User: A tryptophan near the end of the hemin receptor from Rhodospirillaceae sits at the site where a 64-residue, three-helix minibinder is modelled. How do mutations in that binder change the fit?

The target is: MNNRPYVPPEIGPHERRELELMLKGIKPLAMFADVVSPSFHWPDAKFEPHVRSGRIIKREYLKETLDGKYTFRELYYALPNEVWRIERAHELSNLHFDHWSEAVPKICAEMGKLLGYSDHEIAVFLEWSERKRMER

The starting binder is: MKLFREIKSQIVESLESAASEGRDLFKEAARISKSLREQFGNSETVQMLIGKTTWIVLRDIIYR

Predicted complex (target, then binder):
């Protein structure tokens, strides 16, 4: 048995296709969120021509630790008539996961809807997220 | 949600260990993030869970 958990194909069907799907009008929102580091390659360059033309709306939110050493960046791209999704996604991101272990599935489900995943894809994600795969 | 609990557990263990040993927290955060993406994939939602949890744990260590 390999030592990687099986990840169903319904998990991440938009991975590396976010811009493509947005330009087709299929995906209303893309989100890229992480601690800023040299090892994480942000997609700004490939989105920028479309931001300048107005086909895609860009928003980012930055938070720093008190000592200024670490920055969390949330980067959102939305179709022009879907900008409300950015605000809602940011609200969901600001919820504290430490206090809401039971609320995290609902947060992930709503985030999936905002990002343009189908109800089926979201259901598979939620079922996968509760498996006992770590016991194997 | 077991996925979230597992992600949080691994990040907390990794970063608290690095902090207690005086290791570079930035390098350790990058290492554990890569490991978790290899384990659980790179979907936008998984990435948000990993990135936000990493930031929260770093923030809490620094705040002390």
């Amino acid at each position: 048995m390999n030592n990687r958990p099986y990840v169903p194909p319904e998990i991440g069907p938009h991975e590396r296709r976010e811009l493509e799907l947005m330009l087709k009008g299929i995906k209303p929102l893309a989100m890229f969120a992480d601690v800023v580091s040299p090892s994480f390659h942000w997609p700004d360059a490939k989105f920028e021509p479309h931001v300048r033309s107005g086909r895609i709306i860009k928003r980012e939110y930055l938070k720093e630790t008190l000592d200024g050493k670490y920055t969390f960046r949330e980067l959102y791209y939305a179709l022009p008539n879907e900008v409300w999704r950015i605000e809602r996604a940011h609200e969901l991101s600001n919820l504290h996961f430490d206090h809401w272990s039971e609320a995290v599935p609902k947060i992930c489900a709503e985030m999936g809807k905002l990002l343009g995943y189908s109800d089926h894809e979201i259901a598979v994600f939620l079922e996968w997220s509760e498996r006992k795969r770590m016991e194997r | 949600m077991k996925l979230f609990r597992e992600i949080k557990s691994q990040i907390v263990e990794s970063l608290e260990s690095a902090a207690s040993e005086g290791r570079d927290l930035f390098k350790e955060a990058a290492r554990i993030s890569k490991s978790l993406r290899e384990q659980f994939g790179n979907s936008e939602t998984v990435q948000m869970l990993i990135g936000k949890t990493t930031w929260i744990v770093l923030r809490d260590i620094i705040y002390r």

Model: All the effects here are computational, with structures and outcomes alike coming from prediction rather than experiment. Each mutant is compared with the parent, the best design so far, and every mutation is in the binder.

User: What happens with F4Q in helix 1 and W55V in helix 3?

Model: The pair is predicted to be damaging. The binder adopts a different pose: position 4 leaves the target's F97 and V104 for V35 and Y70, while position 55 leaves K63 and F72 for H96 and F97. Removing two aromatic rings may loosen the original fit. The starting design remains the parent.

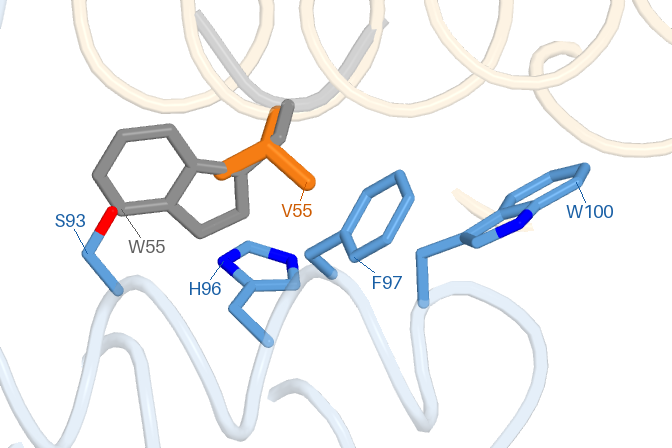
W55V near the target's H96, F97 and W100, with the old binder laid onto the new pose (old side chain gray, new orange, target residues blue). Each close-up shows one of several predicted models, with close polar atoms joined by dashes; the description keeps to bonds found in a majority of the models.

User: And N42Y, in the loop before helix 3, with Q47W in that helix?

Model: This mutant is predicted to be severely damaging. N42 hydrogen-bonds to the target's E15, and Q47 to the backbone of target A33. Y42 only rests against E15, and W47 hardly reaches either residue. Bulky rings seem poor substitutes for these amides.

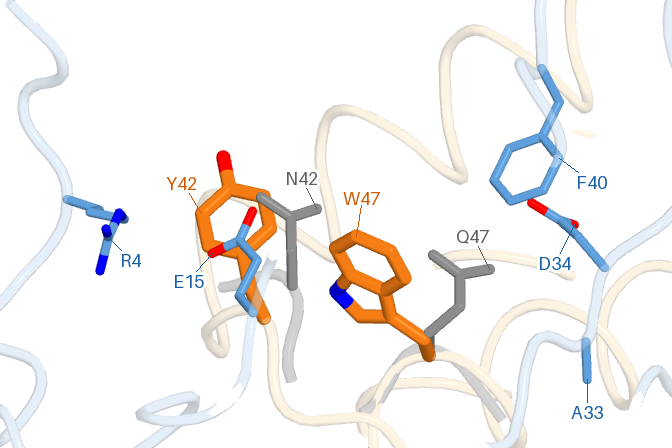
N42Y and Q47W with the target's R4, E15, A33 and D34.

User: What about F26D in helix 2 with W55R?

Model: These are predicted to be advantageous, and the mutant becomes the parent. D26 keeps contact with the target's Y70 but gives up S37 and P38. R55 lies against target K63 and F72, as the tryptophan does, and takes over the salt bridge to E74 from binder K52. Arginine's long stem and charged tip plausibly suit this mixed patch despite the nearby positive K63, though either mutation could supply the gain.

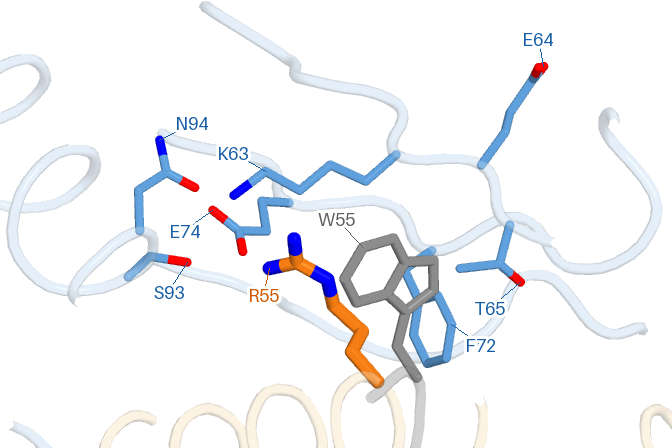
W55R among the target's K63, F72 and E74.

User: How do M1Q, at the N-terminus, and E6Q in helix 1 fare?

Model: Together they are predicted to be very damaging. M1 nestles among the target's V104, C108, F125, S129 and E130, whereas Q1 only grazes R131 to R133. Position 6 has little contact either way, so the likelier cause is a polar amide leaving a largely hydrophobic pocket.

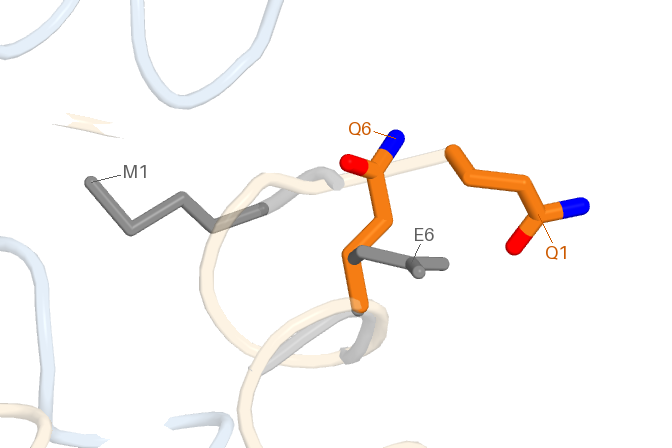
M1Q and E6Q, with the old binder laid onto the new pose.

User: Q10N in helix 1 with V46Y in helix 3?

Model: The combination is predicted to be highly damaging, and no reliable pose emerges. Q10 has no lasting target contact, and V46 only brushes the target's F125. Tyrosine might crowd that spot, but these sparse contacts do not explain the loss.

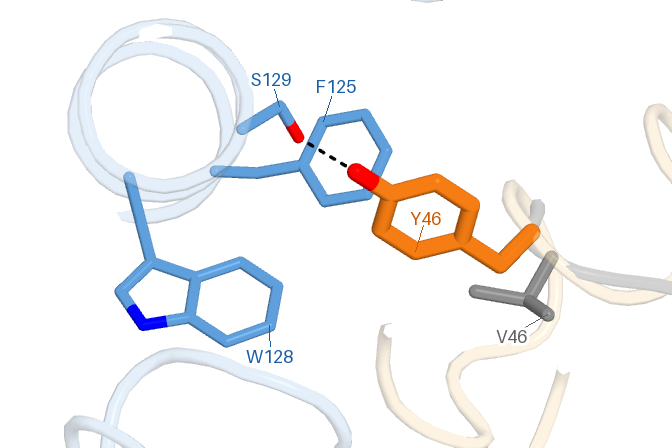
V46Y beside the target's F125, W128 and S129.

User: What do E44H and L58K, both in helix 3, do?

Model: They are predicted to be strongly damaging, leaving the binder's placement uncertain. E44 forms a salt bridge with the target's K27, hydrogen-bonds to Y117 and the M31 backbone, and sits against M31 and L115, with the like-charged E18 nearby. Histidine lacks its negative charge. Lysine also puts a charge where L58 meets the target's aromatic Y70 and F72, so both may contribute.

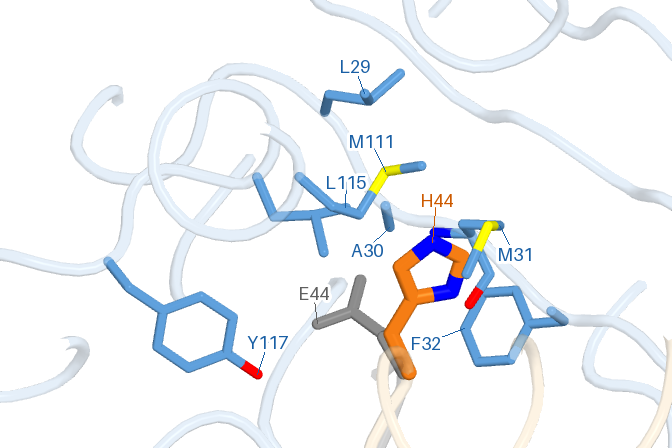
E44H laid onto the parent's pose, near the target's M31, L115 and Y117.

User: And L25E in helix 2 with L58H?

Model: This pair is predicted to be damaging. E25 keeps contact with the target's Y70 and adds a salt bridge to K69. H58 trades target F72 for T65 and a hydrogen bond to D67. Meanwhile, binder M1 and L3 lose target F125. The new polar bonds apparently do not repay the lost hydrophobic contact.

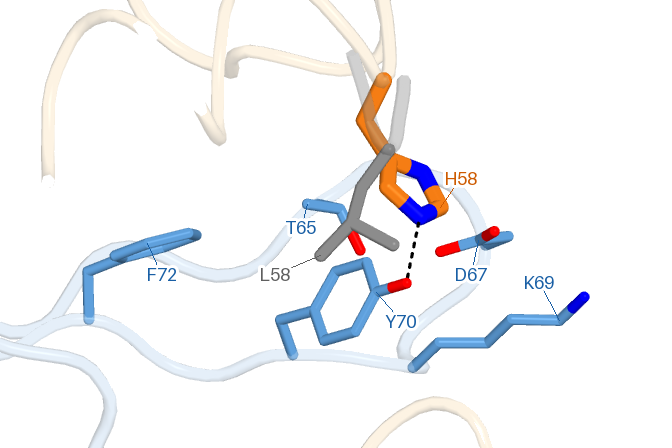
L58H with the target's T65, D67, Y70 and F72.

User: What if D26F restores the phenylalanine, alongside D60P in helix 3?

Model: That is predicted to be severely damaging, with no dependable pose. D26 touches the target's Y70, while D60 has no steady partner. Since phenylalanine fits at position 26 in the starting design, suspicion falls on proline, which tends to break helices.

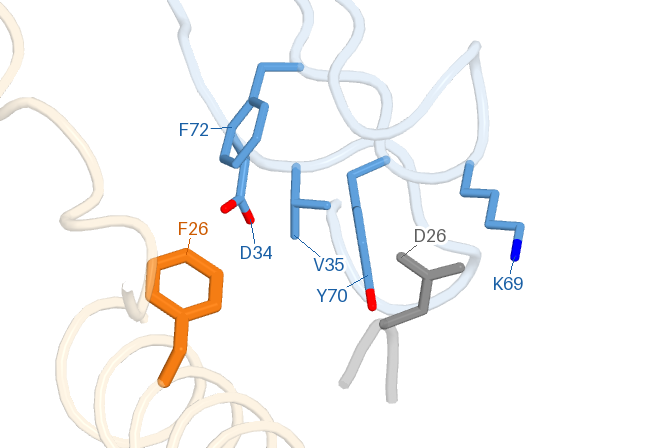
D26F laid onto the parent's pose, near the target's V35, K69 and Y70.

User: K8Q in helix 1 and Q39V in helix 2?

Model: Their joint effect is predicted to be very damaging. Position 8 moves from the target's F97 to W100, and V39 settles against P5, which Q39 only skims. The pose shifts, and binder M1 loses target V104, C108 and F125. New backbone hydrogen bonds to target R131 and R133 seem not to compensate, though the cause of the shift is unclear.

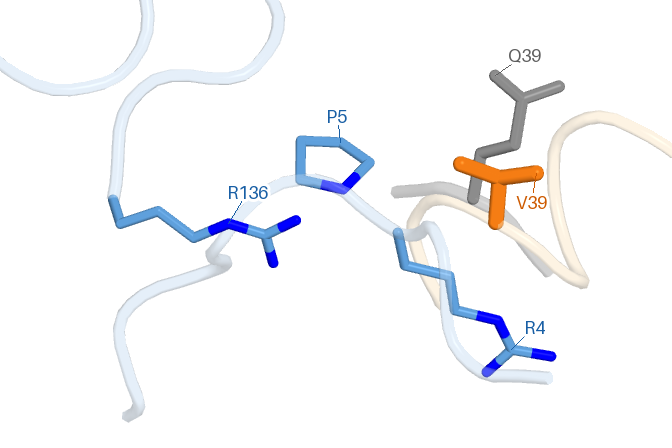
Q39V near the target's R4, P5 and R136.

User: What about E38Y in helix 2 with E44V?

Model: This mutant is predicted to be highly damaging and has no convincing pose. E38 makes no regular target contact. The more evident loss is at position 44, where valine's side chain cannot bond to the target's K27, Y117 or M31 backbone.

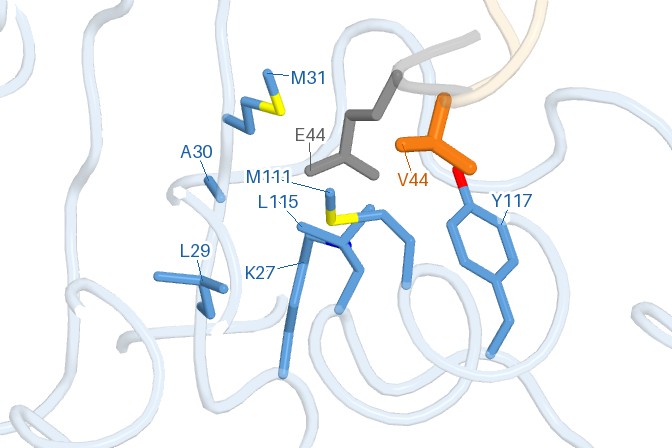
E44V with the target's K27, M31, L115 and Y117.

User: And E44P with R55M?

Model: These two are predicted to be strongly damaging. The binder docks differently, with P44 against the target's L66 and M55 against F97. The charged pairings with target K27 and E74 both disappear, which may leave little to orient helix 3.

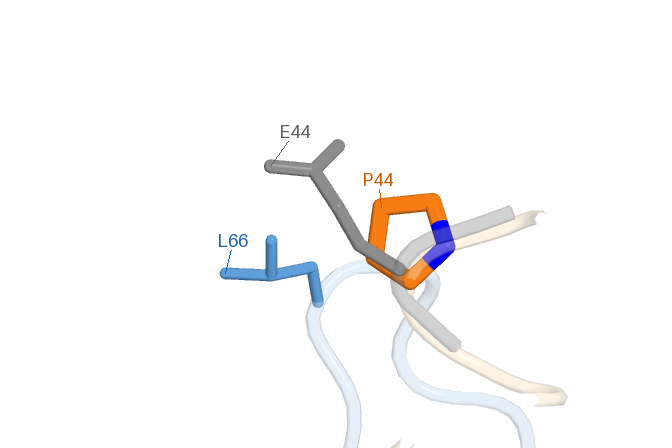
E44P beside the target's L66, with the old binder laid onto the new pose.

User: How about the helix 3 neighbours G51S and K52R?

Model: They are predicted to be advantageous, and this mutant becomes the parent, keeping F26D and W55R. G51 scarcely reaches the target's F72, whereas S51 rests on A33. R52 retains lysine's hydrogen bonds to the backbone of target S93 and L95 and its contact with W100, and adds N94. Binder R37 and M48 give up some contact. Slightly larger side chains may fill this space better, but their effects cannot be separated.

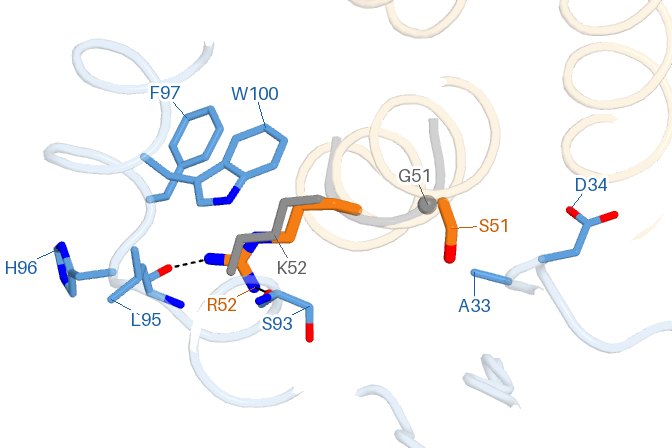
G51S and K52R with the target's A33, S93, L95 and W100.

User: R37H in helix 2 with E44D?

Model: The pair is predicted to be severely damaging, and the pose becomes unreliable. Histidine is poorly suited to replace R37's salt bridge with the target's D34. Aspartate keeps E44's charge but is one carbon shorter, perhaps too short to reach target K27 and Y117.

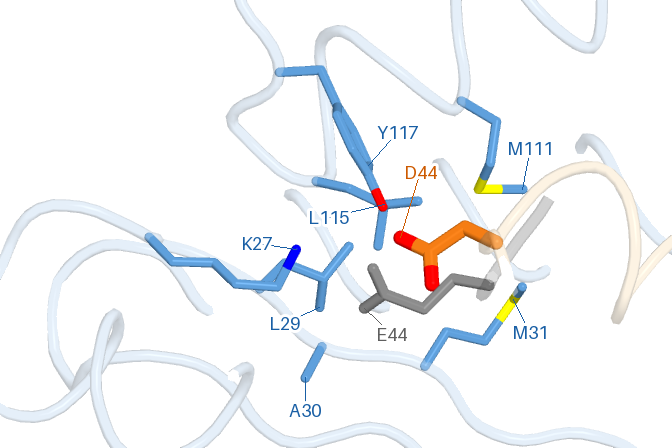
E44D laid onto the parent's pose, near the target's K27, M31 and Y117.

User: What about G41I, in the loop before helix 3, with E44K?

Model: This is predicted to be very damaging, with no trustworthy placement. G41 lies lightly against the target's V7 and E15, and isoleucine may strain the turn. K44 would bring a positive charge toward target K27, evidently with no rescue from the acidic E18.

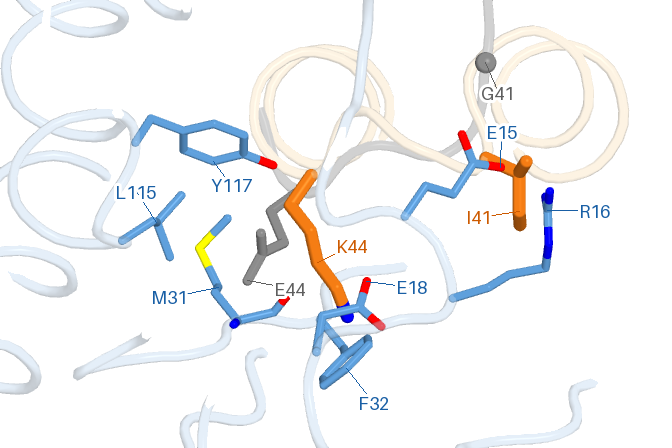
G41I and E44K laid onto the parent's pose, near the target's E15, E18 and Y117.

User: And E44K with M48Y, one helical turn along?

Model: That too is predicted to be highly damaging, and no clear pose results. Besides the charge reversal, it replaces a flexible methionine tucked among the target's M31, W100, I107 and M111. A rigid ring with a hydroxyl may fit that hydrophobic pocket poorly.

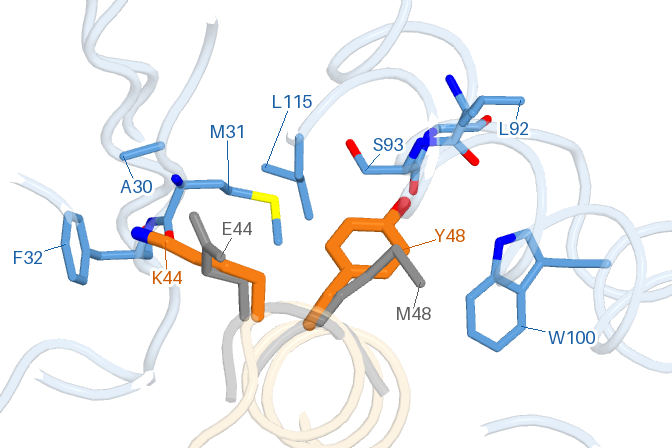
E44K and M48Y laid onto the parent's pose, near the target's M31, W100 and L115.

User: How does the more conservative F4L with E44D do?

Model: It is predicted to be strongly damaging, again without a settled pose. F4 lies on the target's W100, S101 and V104, and leucine offers less surface. The shorter acid at position 44 now appears in two such mutants, suggesting that reach matters as well as charge.

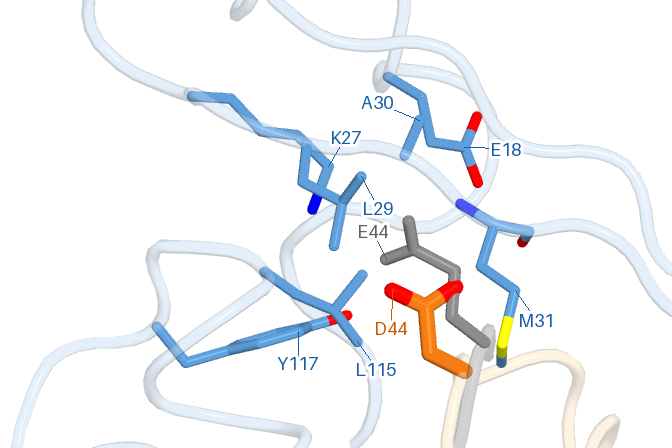
E44D laid onto the parent's pose, with the target's E18, K27 and Y117.

User: E6K with E44Q?

Model: These are predicted to be severely damaging. In this parent E6 forms a salt bridge with the target's R133, while K6 finds no stable partner. Q44 has glutamate's length without its charge, and in a different pose it hydrogen-bonds to the backbone of target L66. Losing either salt bridge could contribute.

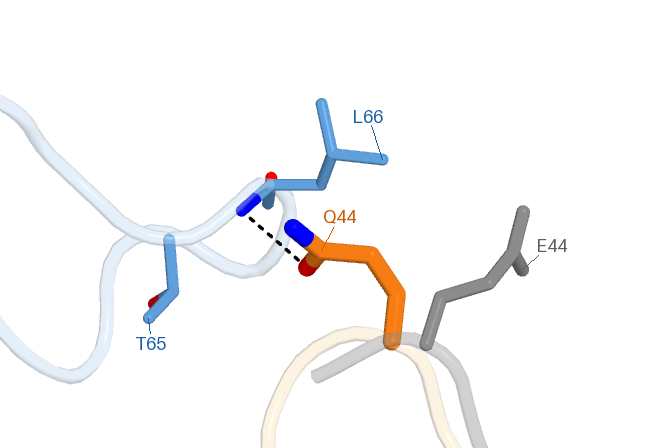
E44Q near the target's T65 and L66, with the old binder laid onto the new pose.

User: And F4H with R52Y?

Model: The mutant is predicted to be very damaging, with its placement unresolved. Histidine is smaller and more polar than the F4 ring that meets the target's W100 and V104. Tyrosine probably cannot reproduce R52's hydrogen bonds to the backbone of target S93 and L95.

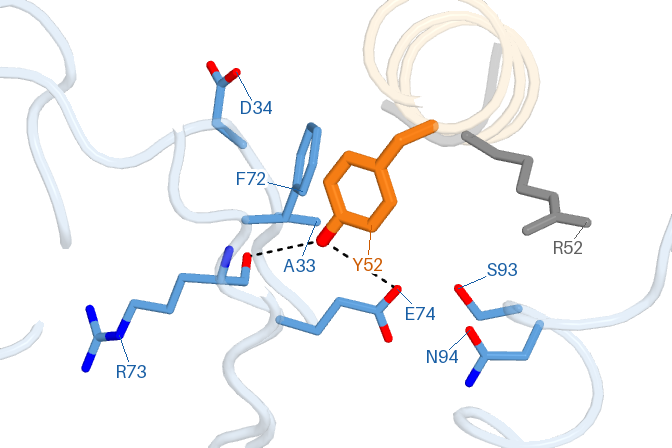
R52Y with the target's F72, E74, S93 and N94.

User: Which design comes out best, and what does this target want?

Model: The best carries F26D, G51S, K52R and W55R. It is predicted to be strongly advantageous over the start, with a confidently modelled interface.

Its sequence is: MKLFREIKSQIVESLESAASEGRDLDKEAARISKSLREQFGNSETVQMLISRTTRIVLRDIIYR

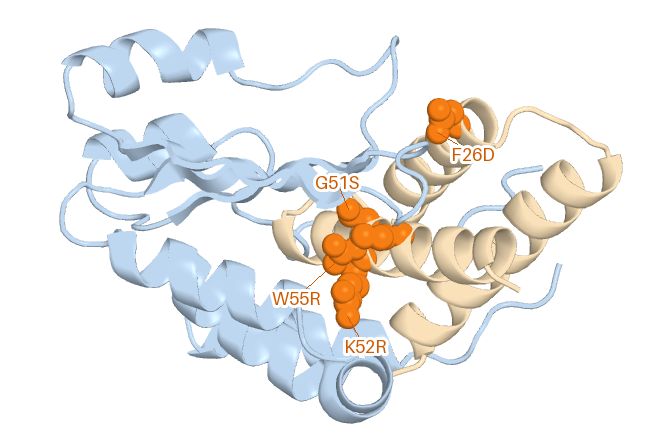
The final complex, with the target pale blue, the binder pale orange and the side chains that differ from the start as orange spheres.

The predictions favor glutamate at binder position 44, meeting the target's K27, Y117 and M31 backbone. Every mutant that replaces it fares far worse, though each also carries a second mutation.

They also favor hydrophobic side chains on the binder: M1 and L3 against the target's F125, with L3 also on the tryptophan W128; F4 and M48 against target W100; and L25 and L58 against target Y70.

Among the binder's polar positions, they favor small S51 beside target A33, R52 reaching the target's S93 and L95 backbone, and R55 along target F72. Binder N42 and Q47 supply hydrogen bonds, while E6 and R37 pair with the target's R133 and D34.

The predictions argue against polar replacements at the hydrophobic contacts, bulky rings in place of the hydrogen-bonding residues, proline in helix 3, and any change to the length or charge of binder E44.